## The starting design

Q: What is the target, and what does the binder look like?

A: The target is a thioesterase superfamily protein from Solidesulfovibrio, and the binder is a minibinder of 84 residues. Thioesterases are enzymes that cleave thioester bonds.

Target sequence: MDMQWFVERDALAAHLGIRLLDAEPGYAKAAMDLTDNLKNGAGIAHGGAIFSLADLALAVASNSYGKLCLAVSATISYIKPGIGKTLYAEAREVSCGNKMATYAITITNDADEAIAAFQGTVYRKNTPYTKETA

Starting design sequence: SAERRLKRALRELQAAVEEFERVRAEFPPNSPEVIAAFDRLRAAARIAREARRKVPPEAFQLFLNVDPNTGDRTVNLKINYPLD

Backbone model:
């Protein structure tokens, strides 16, 4: 079973309209349409919404090995105003050890402009985390 | 062109998926044949993802999975981009 179950069970991702485009162990690509409820008072994407999109991609990429992974640190740099119809987050694995794994996430808009850069590190628990055990 | 590179990459990805499915149906999970076909599929996927950077990412959706308990490998590919 692919990682669609993981996103479907994430209430915040559902609330924000985050959808998964790609996944494999250590990789994820997710999308989020910029509806009005995700914009700040300046009419651009809310920084918290951008963070949440990146965090979902981190979670999918890291948990896709079947072990429960919990974020221990995350850093985001906002590069350009979040403008466009859709934002995308792409998570790529930087390292994956027995207990710690690190991912780099890029956030782009529908014009392929870099909106933000995110790096996250997760702690890998021995607890199984699959569709059947979650 | 970016469009031409994407079409080529998607045709090769689709072919790699079809070959993987044939091999997966013929050989046991975790056999050298299945692993090799899955690795070729992942290589084609990497190329297609790079080519997709120049178009909307919804041009295709690709899910590759390795069951952590059994090692069973699966693929789901949906192409939303015209190849003809």
């Amino acid at each position: 079973m692919d990682m669609q179950w993981f996103v479907e069970r994430d209430a915040l991702a559902a609330h924000l309209g985050i959808r998964l485009l790609d996944a494999e162990p250590g990789y994820a690509k997710a999308a989020m349409d910029l509806t009005d409820n995700l914009k700040n008072g300046a009419g651009i994407a809310h920084g918290g919404a951008i963070f949440s999109l990146a965090d979902l991609a981190l979670a999918v990429a890291s948990n896709s090995y079947g072990k429960l992974c919990l974020a221990v640190s995350a850093t985001i740099s906002y590069i350009k105003p979040g403008i466009g119809k859709t934002l995308y987050a792409e998570a790529r694995e930087v390292s994956c050890g027995n207990k710690m794994a690190t991912y780099a996430i890029t956030i782009t808009n529908d014009a392929d402009e870099a909106i933000a850069a995110f790096q996250g590190t997760v702690y890998r628990k021995n607890t199984p985390y699959t569709k059947e055990t979650a | 062109s970016a469009e031409r590179r994407l079409k080529r990459a998607l045709r090769e990805l689709q072919a790699a998926v079809e070959e993987f499915e044939r091999v997966r149906a013929e050989f046991p999970p975790n056999s050298p044949e299945v692993i090799a076909a899955f690795d070729r599929l992942r290589a084609a996927a990497r190329i297609a993802r790079e080519a997709r950077r120049k178009v909307p990412p919804e041009a295709f959706q690709l899910f590759l999975n390795v069951d952590p308990n059994t090692g069973d490998r699966t693929v789901n590919l949906k192409i939303n981009y015209p190849l003809d």

Q: How does the starting design sit on the target?

A: It uses one strand, the end of a helix and the loop between them. In the binder's first strand, the backbones of Leu62 and Leu64 hydrogen-bond to the backbones of target Leu21 and Ala23, so the two proteins pair strand to strand. Binder Phe63, between them, packs across target Asp2, Gln4, Leu20, Leu21, Asp22 and Ala23. On the binder's second helix, Arg49 forms salt bridges with target Asp22 and Glu24, and Arg52 forms one with Asp22 while lying close to the like-charged Lys29. In the loop, binder Glu58 pairs with target Arg19 and hydrogen-bonds to Tyr88.

Q: How far can the outcomes be trusted?

A: Every structure and every outcome here is computed; no measured affinity stands behind any of them. Each mutant is compared with the template, meaning the best design so far.

## Mutant 1: positions 38, 61 and 78

Q: What does Phe38Trp + Gln61Thr + Lys78Glu do, with one replacement in the second helix and one in each strand?

A: The mutant is predicted to be beneficial, and all three replacements enter the template. Only position 61 touches the target: Gln61 packs on target Leu21, and Thr61 still does. Residues 38 and 78 have no steady target contact before or after. Binder Glu58 also gains packing on Leu21. These contacts do not show which replacement matters, so the credit stays shared.

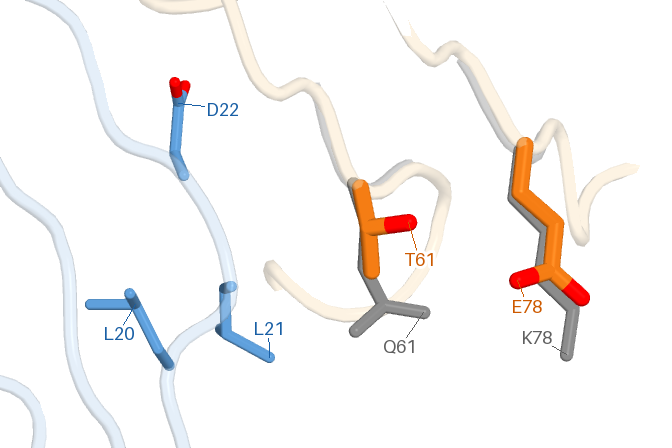
Gln61Thr and Lys78Glu near target Leu20, Leu21 and Asp22, with the old side chains in gray, the new ones in orange and the target in blue. In every panel, a dashed line is a polar contact in that particular model; the description keeps to bonds found in a majority of the models.

## Mutant 2: position 52

Q: What does Arg52Leu do, near the end of the second helix?

A: Predicted affinity decreases by a large margin, so the template keeps Arg52. The arginine forms a salt bridge with target Asp22, whereas Leu52 only grazes Lys29. Leucine has no charge to offer an aspartate, and losing that pairing is a likely reason for the drop.

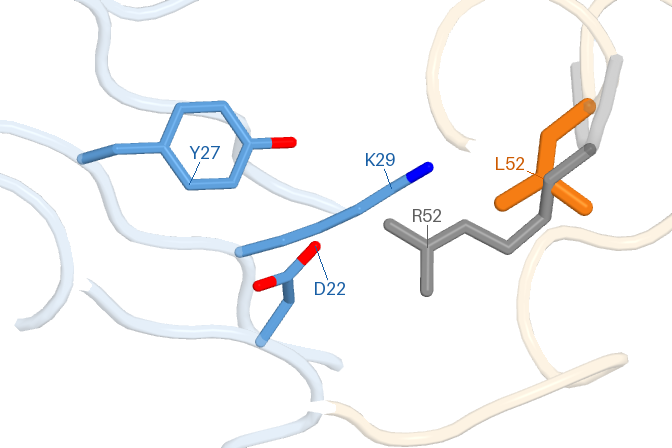
Arg52Leu, with target Asp22, Tyr27 and Lys29.

## Mutant 3: position 42

Q: What does Arg42Ser do, earlier in the same helix?

A: This replacement is predicted to weaken binding, and it is not kept. Arg42 makes a salt bridge with target Glu24; Ser42 is short and uncharged and has no steady target contact. Binder Glu58 also loses its packing on Leu21, while the backbone of Leu62 gains a hydrogen bond to Asp22. The lost charge pairing probably outweighs that gain.

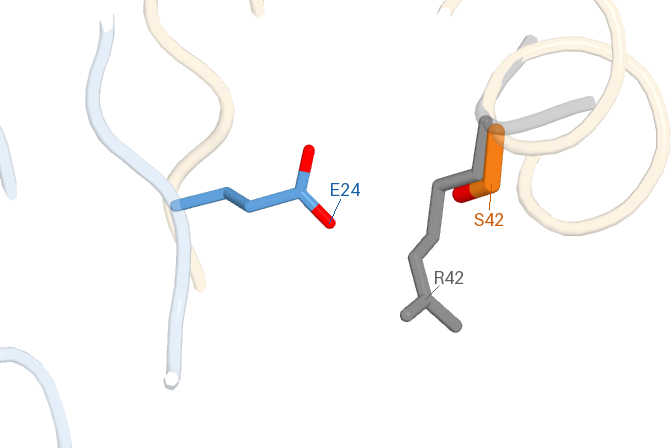
Arg42Ser, with target Glu24.

## Mutant 4: position 12

Q: What does Glu12Arg do, in the first helix?

A: The effect is predicted to be neutral, and the template stays as it is. Neither Glu12 nor Arg12 has a steady contact with the target, which probably explains why even a reversal of charge matters little. The one recorded loss is elsewhere, where binder Pro68 no longer packs on target Gly66.

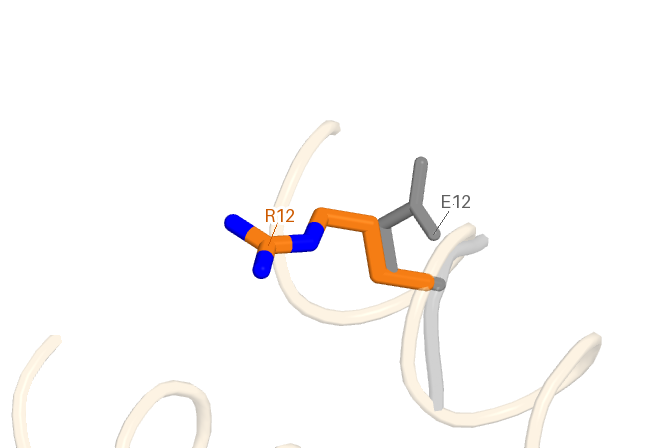
Glu12Arg, with no target residue close enough to be drawn.

## Mutant 5: position 27

Q: What does Phe27Ser do, in the loop after the first helix?

A: Predicted affinity hardly changes, and Phe27 remains in the template. Neither side chain steadily touches the target. Small shifts appear elsewhere: binder Val66 gains packing on target Pro25, while Pro57 and Pro68 lose theirs on Lys29 and Thr130. An aromatic residue gives way to a small polar one here without a clear predicted cost.

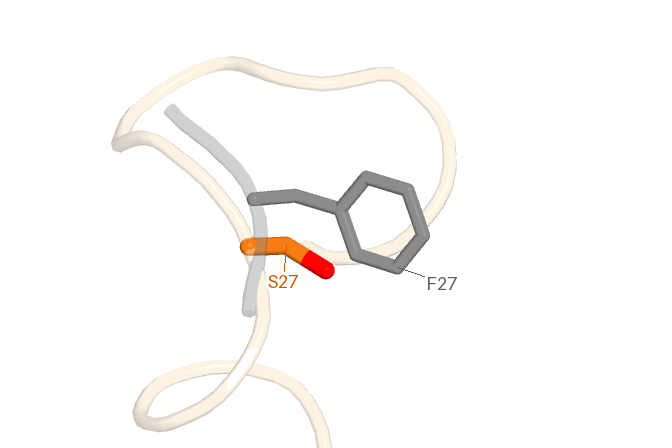
Phe27Ser, with no target residue close enough to be drawn.

## Mutant 6: position 56

Q: What does Pro56Ser do, in the loop that leads into the first strand?

A: It is predicted to strengthen binding, and Ser56 joins the template. Residue 56 itself has no steady target contact in either form; the changes are in its neighbors. Binder Arg52 now packs on target Lys29, Lys54 packs on Asp112, and the backbone of Pro57 hydrogen-bonds to Lys29. In exchange, the packing of Pro57 on Lys29 and of Pro68 on Gly66 is lost. Serine restrains a loop less than proline does, which may let these neighbors settle differently.

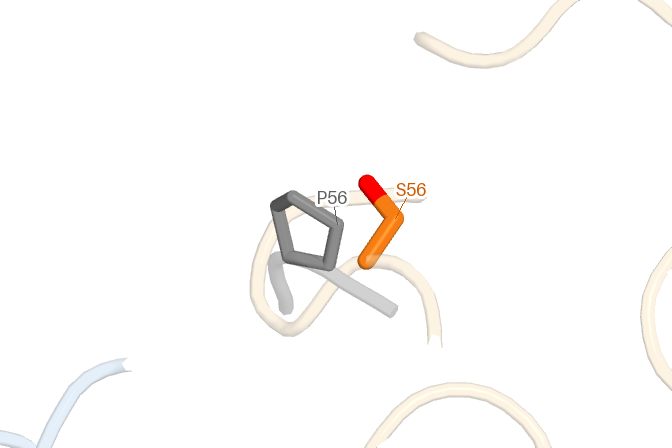
Pro56Ser, with no target residue close enough to be drawn.

## Mutant 7: position 38

Q: What does Trp38Phe do, restoring the original residue in the second helix?

A: The mutant is predicted to be neutral, so the template keeps Trp38. Neither aromatic side chain has a steady contact with the target. In this template, then, tryptophan shows no clear advantage over phenylalanine, which suggests that it adds little to the gain seen when it arrived with two other replacements.

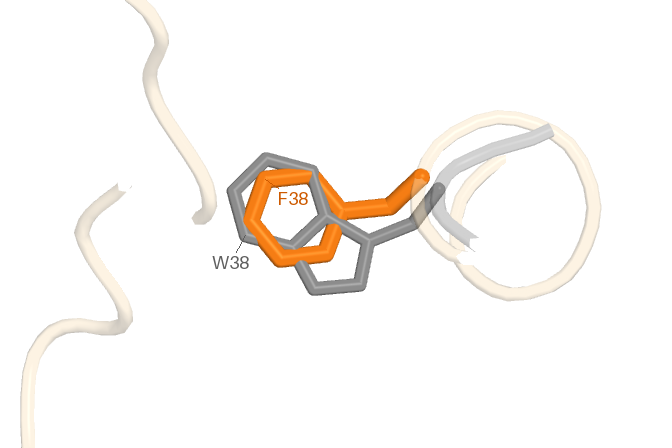
Trp38Phe, with no target residue close enough to be drawn.

## Mutant 8: position 52 again

Q: What does Arg52Leu do in the present template, which has Ser56 in place of Pro56?

A: This time the replacement is predicted to be beneficial, and Leu52 enters the template. Arg52 has its salt bridge with target Asp22, but it also packs on Lys29, a residue of like charge. Leu52 gives up the salt bridge and just brushes Lys29. Relief from that repulsion may help, yet Arg52 lies near Lys29 in the starting design too. The contacts do not explain why the same replacement is predicted to be so harmful with Pro56 and helpful with Ser56.

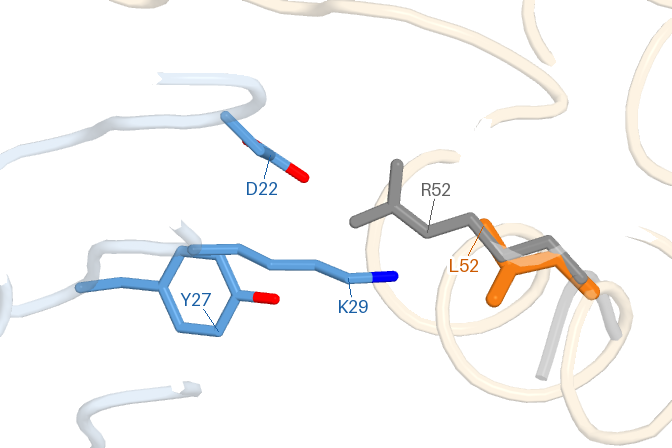
Arg52Leu in the later template, with target Asp22, Tyr27 and Lys29.

## Mutant 9: position 58

Q: What does Glu58Asp do, in the loop just before the first strand?

A: Binding is predicted to weaken, and Glu58 stays. The glutamate forms a salt bridge with target Arg19, hydrogen-bonds to Tyr88, and packs on Leu21 and Tyr88, despite the like charge of Asp33 nearby. Asp58 keeps only faint contact with Leu21 and Tyr88. Aspartate carries the same charge on a shorter side chain, so reach is the probable problem.

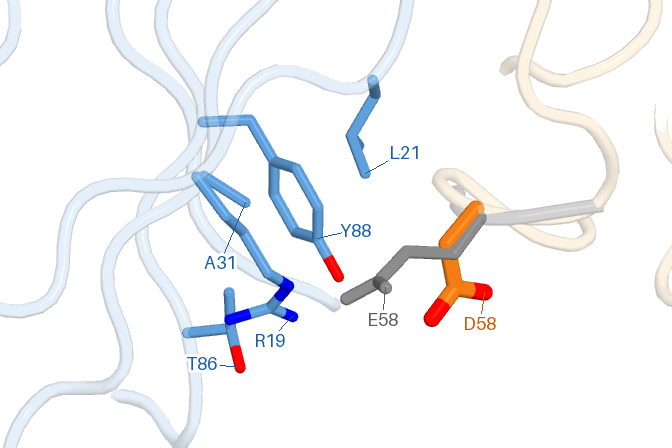
Glu58Asp, with target Arg19, Leu21, Ala31, Thr86 and Tyr88.

## Mutant 10: position 60

Q: What does Phe60Met do, at the start of the first strand?

A: It is predicted to be neutral, and the template keeps Phe60. Both side chains make only marginal contact with target Leu21 and Asp22, so there is little here to lose. Elsewhere, binder Arg53 loses its salt bridge with Asp112 and Asn65 loses a hydrogen bond to the backbone of Asp2, while Leu62 gains packing on Asp22. These shifts bring no clear net change in the prediction.

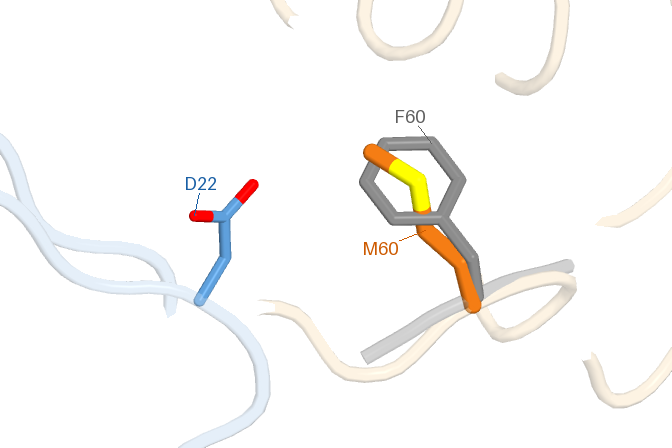
Phe60Met, with target Asp22.

## Mutant 11: position 42 again

Q: What does Arg42Tyr do, in the second helix?

A: Predicted affinity decreases greatly, and Arg42 is retained. The salt bridge with target Glu24 gives way to a hydrogen bond and packing from Tyr42. Binder Asn65 also loses its hydrogen bond to the backbone of Asp2. As with serine here, the positive charge facing Glu24 is gone, which probably hurts. Why tyrosine fares worse than serine, despite touching Glu24 more, is not clear from the contacts.

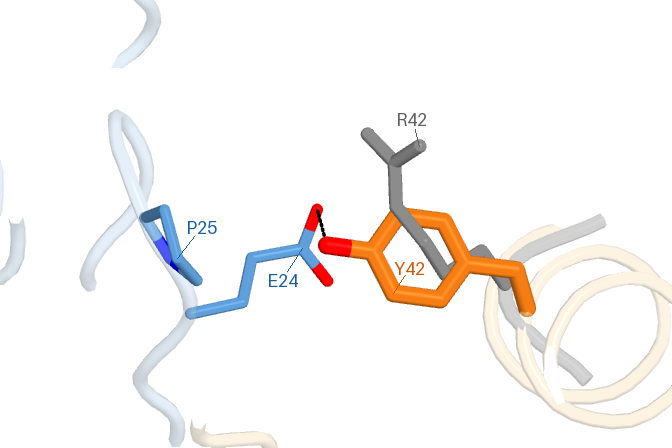
Arg42Tyr, with target Glu24 and Pro25.

## Mutant 12: positions 52, 54 and 62

Q: What does Leu52Trp + Lys54Arg + Leu62Ile do, across the helix end, the loop and the first strand?

A: The combination is predicted to be strongly deleterious, and none of it is carried forward. Yet most contacts survive. Trp52 packs on target Lys29, which Leu52 scarcely meets; Arg54 packs on Asp112 as Lys54 does; and Ile62 keeps the backbone pairing with Leu21 and Ala23 while adding packing on Asp22. Binder Phe63 does lose its packing on Asp2, but that seems a small change beside so large a drop. The contacts leave the result unexplained, and no single replacement can be blamed.

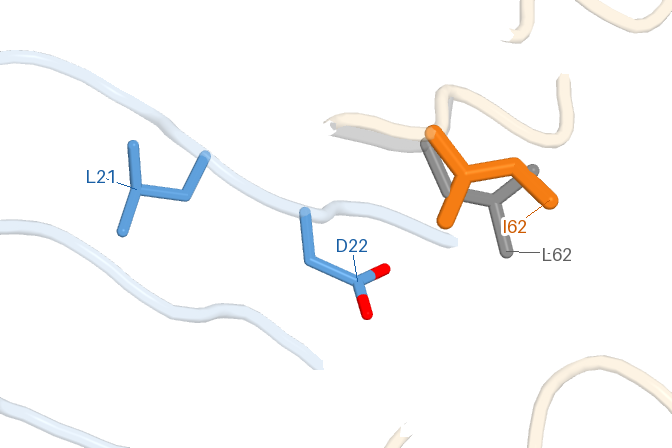
Leu62Ile, with target Leu21 and Asp22.

## Mutant 13: positions 49, 57 and 60

Q: What does Arg49His + Pro57Met + Phe60Lys do, in the second helix, the loop and the first strand?

A: Binding is predicted to weaken severely, and the template is unchanged. The model no longer places the binder reliably, so new contacts cannot be read. In the template, Arg49 forms salt bridges with target Asp22 and Glu24 and packs on Tyr27, Pro57 makes a backbone hydrogen bond to Lys29 and packs on Tyr88 and Asp110, and Phe60 is marginal. Histidine carries a full positive charge less readily than arginine, so weaker pairing with the two acids may contribute, but the three effects cannot be separated.

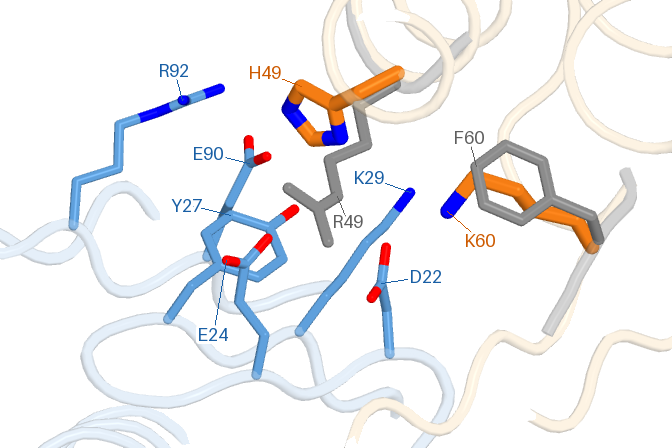
Arg49His and Phe60Lys laid onto the earlier design's pose, with target Asp22, Glu24, Tyr27, Lys29, Glu90 and Arg92.

## Mutant 14: positions 52, 62 and 64

Q: What does Leu52Phe + Leu62Met + Leu64Glu do, at the helix end and in the first strand?

A: A large loss of affinity is predicted, and all three replacements are dropped. Again the model gives no dependable placement of the binder. In the template, Leu62 and Leu64 pair through their backbones with the target strand, and Leu64 also packs on Glu24. A glutamate at 64 would put a second negative charge near Glu24, a plausible source of repulsion, though the other two replacements may share the blame.

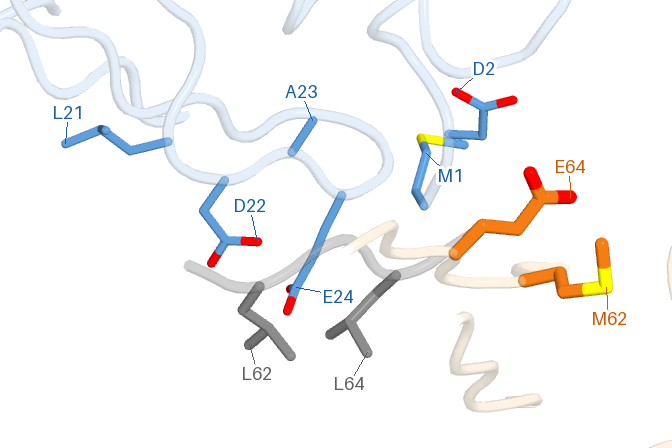
Leu64Glu and Leu62Met, with target Met1, Asp2, Leu21, Asp22, Ala23 and Glu24.

## Mutant 15: position 76

Q: What does Asn76Ser do, in the second strand?

A: No real change in affinity is predicted, and Asn76 stays in the template. The asparagine has only slight contact with target Asp2, and Ser76 has no steady contact at all. With so little at stake, a neutral result is unsurprising.

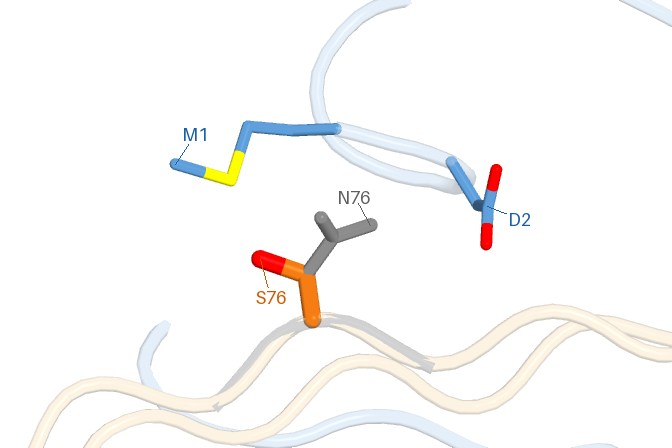
Asn76Ser, with target Met1 and Asp2.

## Mutant 16: position 52, alone

Q: What does Leu52Phe do as a single replacement at the helix end?

A: It is predicted to be strongly deleterious, so Leu52 remains. Phe52 loses even the faint touch on target Lys29, and binder Glu50 loses its salt bridge with Arg92. The larger aromatic ring may fit poorly here and disturb its surroundings, though that is only an inference. This replacement alone is enough for a large predicted loss, so it may account for much of the earlier failure in which it was joined by Leu62Met and Leu64Glu.

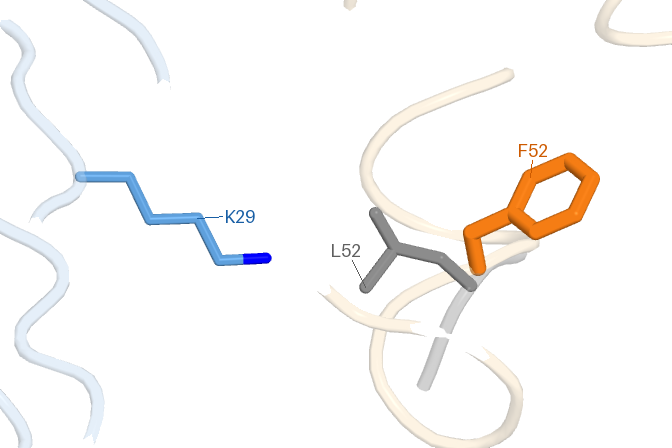
Leu52Phe, with target Lys29.

## Mutant 17: positions 53, 60 and 63

Q: What does Arg53Leu + Phe60Tyr + Phe63Glu do, in the loop and the first strand?

A: Predicted affinity falls sharply, and the template stands. The binder's position is too uncertain to read new contacts. In the template, Arg53 forms salt bridges with target Glu90 and Asp112, and Phe63 packs on six residues, including Asp2 and Asp22. Leucine cannot replace the charge, and glutamate would bring a negative charge toward those two aspartates. Either could do harm; the mutant does not say which dominates.

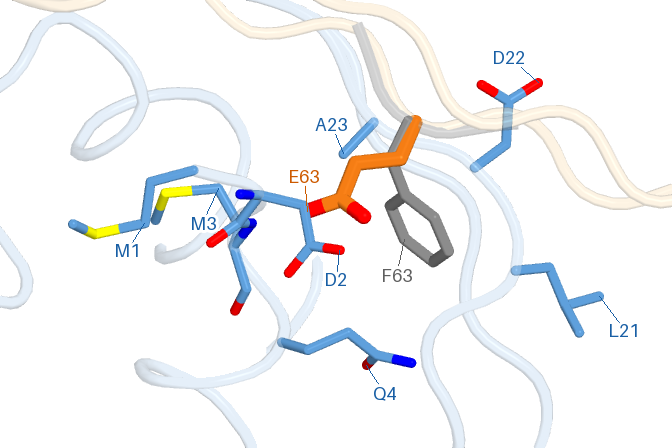
Phe63Glu laid onto the earlier design's pose, with target Met1, Asp2, Met3, Gln4, Leu21, Asp22 and Ala23.

## Mutant 18: positions 49, 60 and 63

Q: What does Arg49Glu + Phe60Met + Phe63Tyr do, in the second helix and the first strand?

A: The mutant is predicted to be far weaker than the template, and nothing is carried forward. Once more, no reliable placement emerges. Phe60Met is predicted to be neutral alone, so suspicion falls on the other two. Glu49 would face target Asp22 and Glu24 with a like charge where Arg49 pairs with both, a likely source of repulsion. Tyr63 adds a polar hydroxyl to a packed aromatic side chain, and its share cannot be isolated.

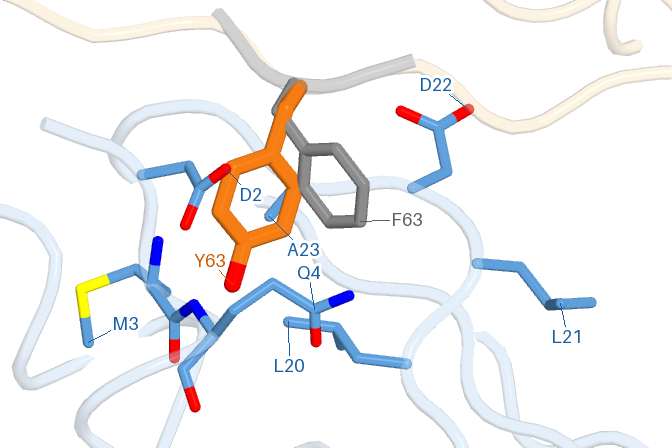
Phe63Tyr laid onto the earlier design's pose, with target Asp2, Met3, Gln4, Leu20, Leu21, Asp22 and Ala23.

## The final design

Q: Which design is the best overall?

A: It is the template that carries Phe38Trp, Arg52Leu, Pro56Ser, Gln61Thr and Lys78Glu. Its predicted affinity is far higher than that of the starting design, and its modelled interface is confident.

Final design sequence: SAERRLKRALRELQAAVEEFERVRAEFPPNSPEVIAAWDRLRAAARIAREALRKVSPEAFTLFLNVDPNTGDRTVNLEINYPLD

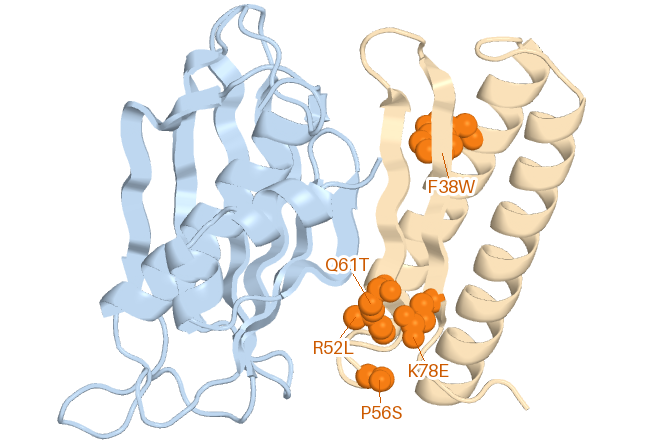
The whole final complex, with the target in pale blue, the binder in pale orange and the side chains that differ from the start as orange spheres.

## What this target wants from a binder

Q: Which positions carry the interface, and what does each need?

A: The predictions favor a binder strand paired with the target strand around Leu21 and Ala23, with positive charge beside it. Binder Leu62 and Leu64 supply the backbone pairing, and Phe63 supplies a broad aromatic surface; changes at all three fail only in combinations, so their separate weights are unknown. At 42, arginine is clearly favored opposite target Glu24, since both serine and tyrosine are predicted to be worse. Arg49, facing Asp22 and Glu24, and Arg53, facing Glu90 and Asp112, look important for the same reason, but they too are tested only in combinations. At 58, glutamate is favored over the shorter aspartate for reaching Arg19 and Tyr88.

Q: What is best avoided, and where is there freedom?

A: The predictions warn against losing positive charge opposite Glu24, and probably against adding negative charge near Asp22 and Glu24. Position 52 depends on context: leucine is favored with Ser56 but not with Pro56, and phenylalanine is strongly disfavored. Positions 12, 27, 38 and 76 tolerate the single replacements tried, as does 60 with methionine; they make little or no target contact. Distance from the target is no guarantee of neutrality, however, because Pro56Ser is predicted to help without touching it.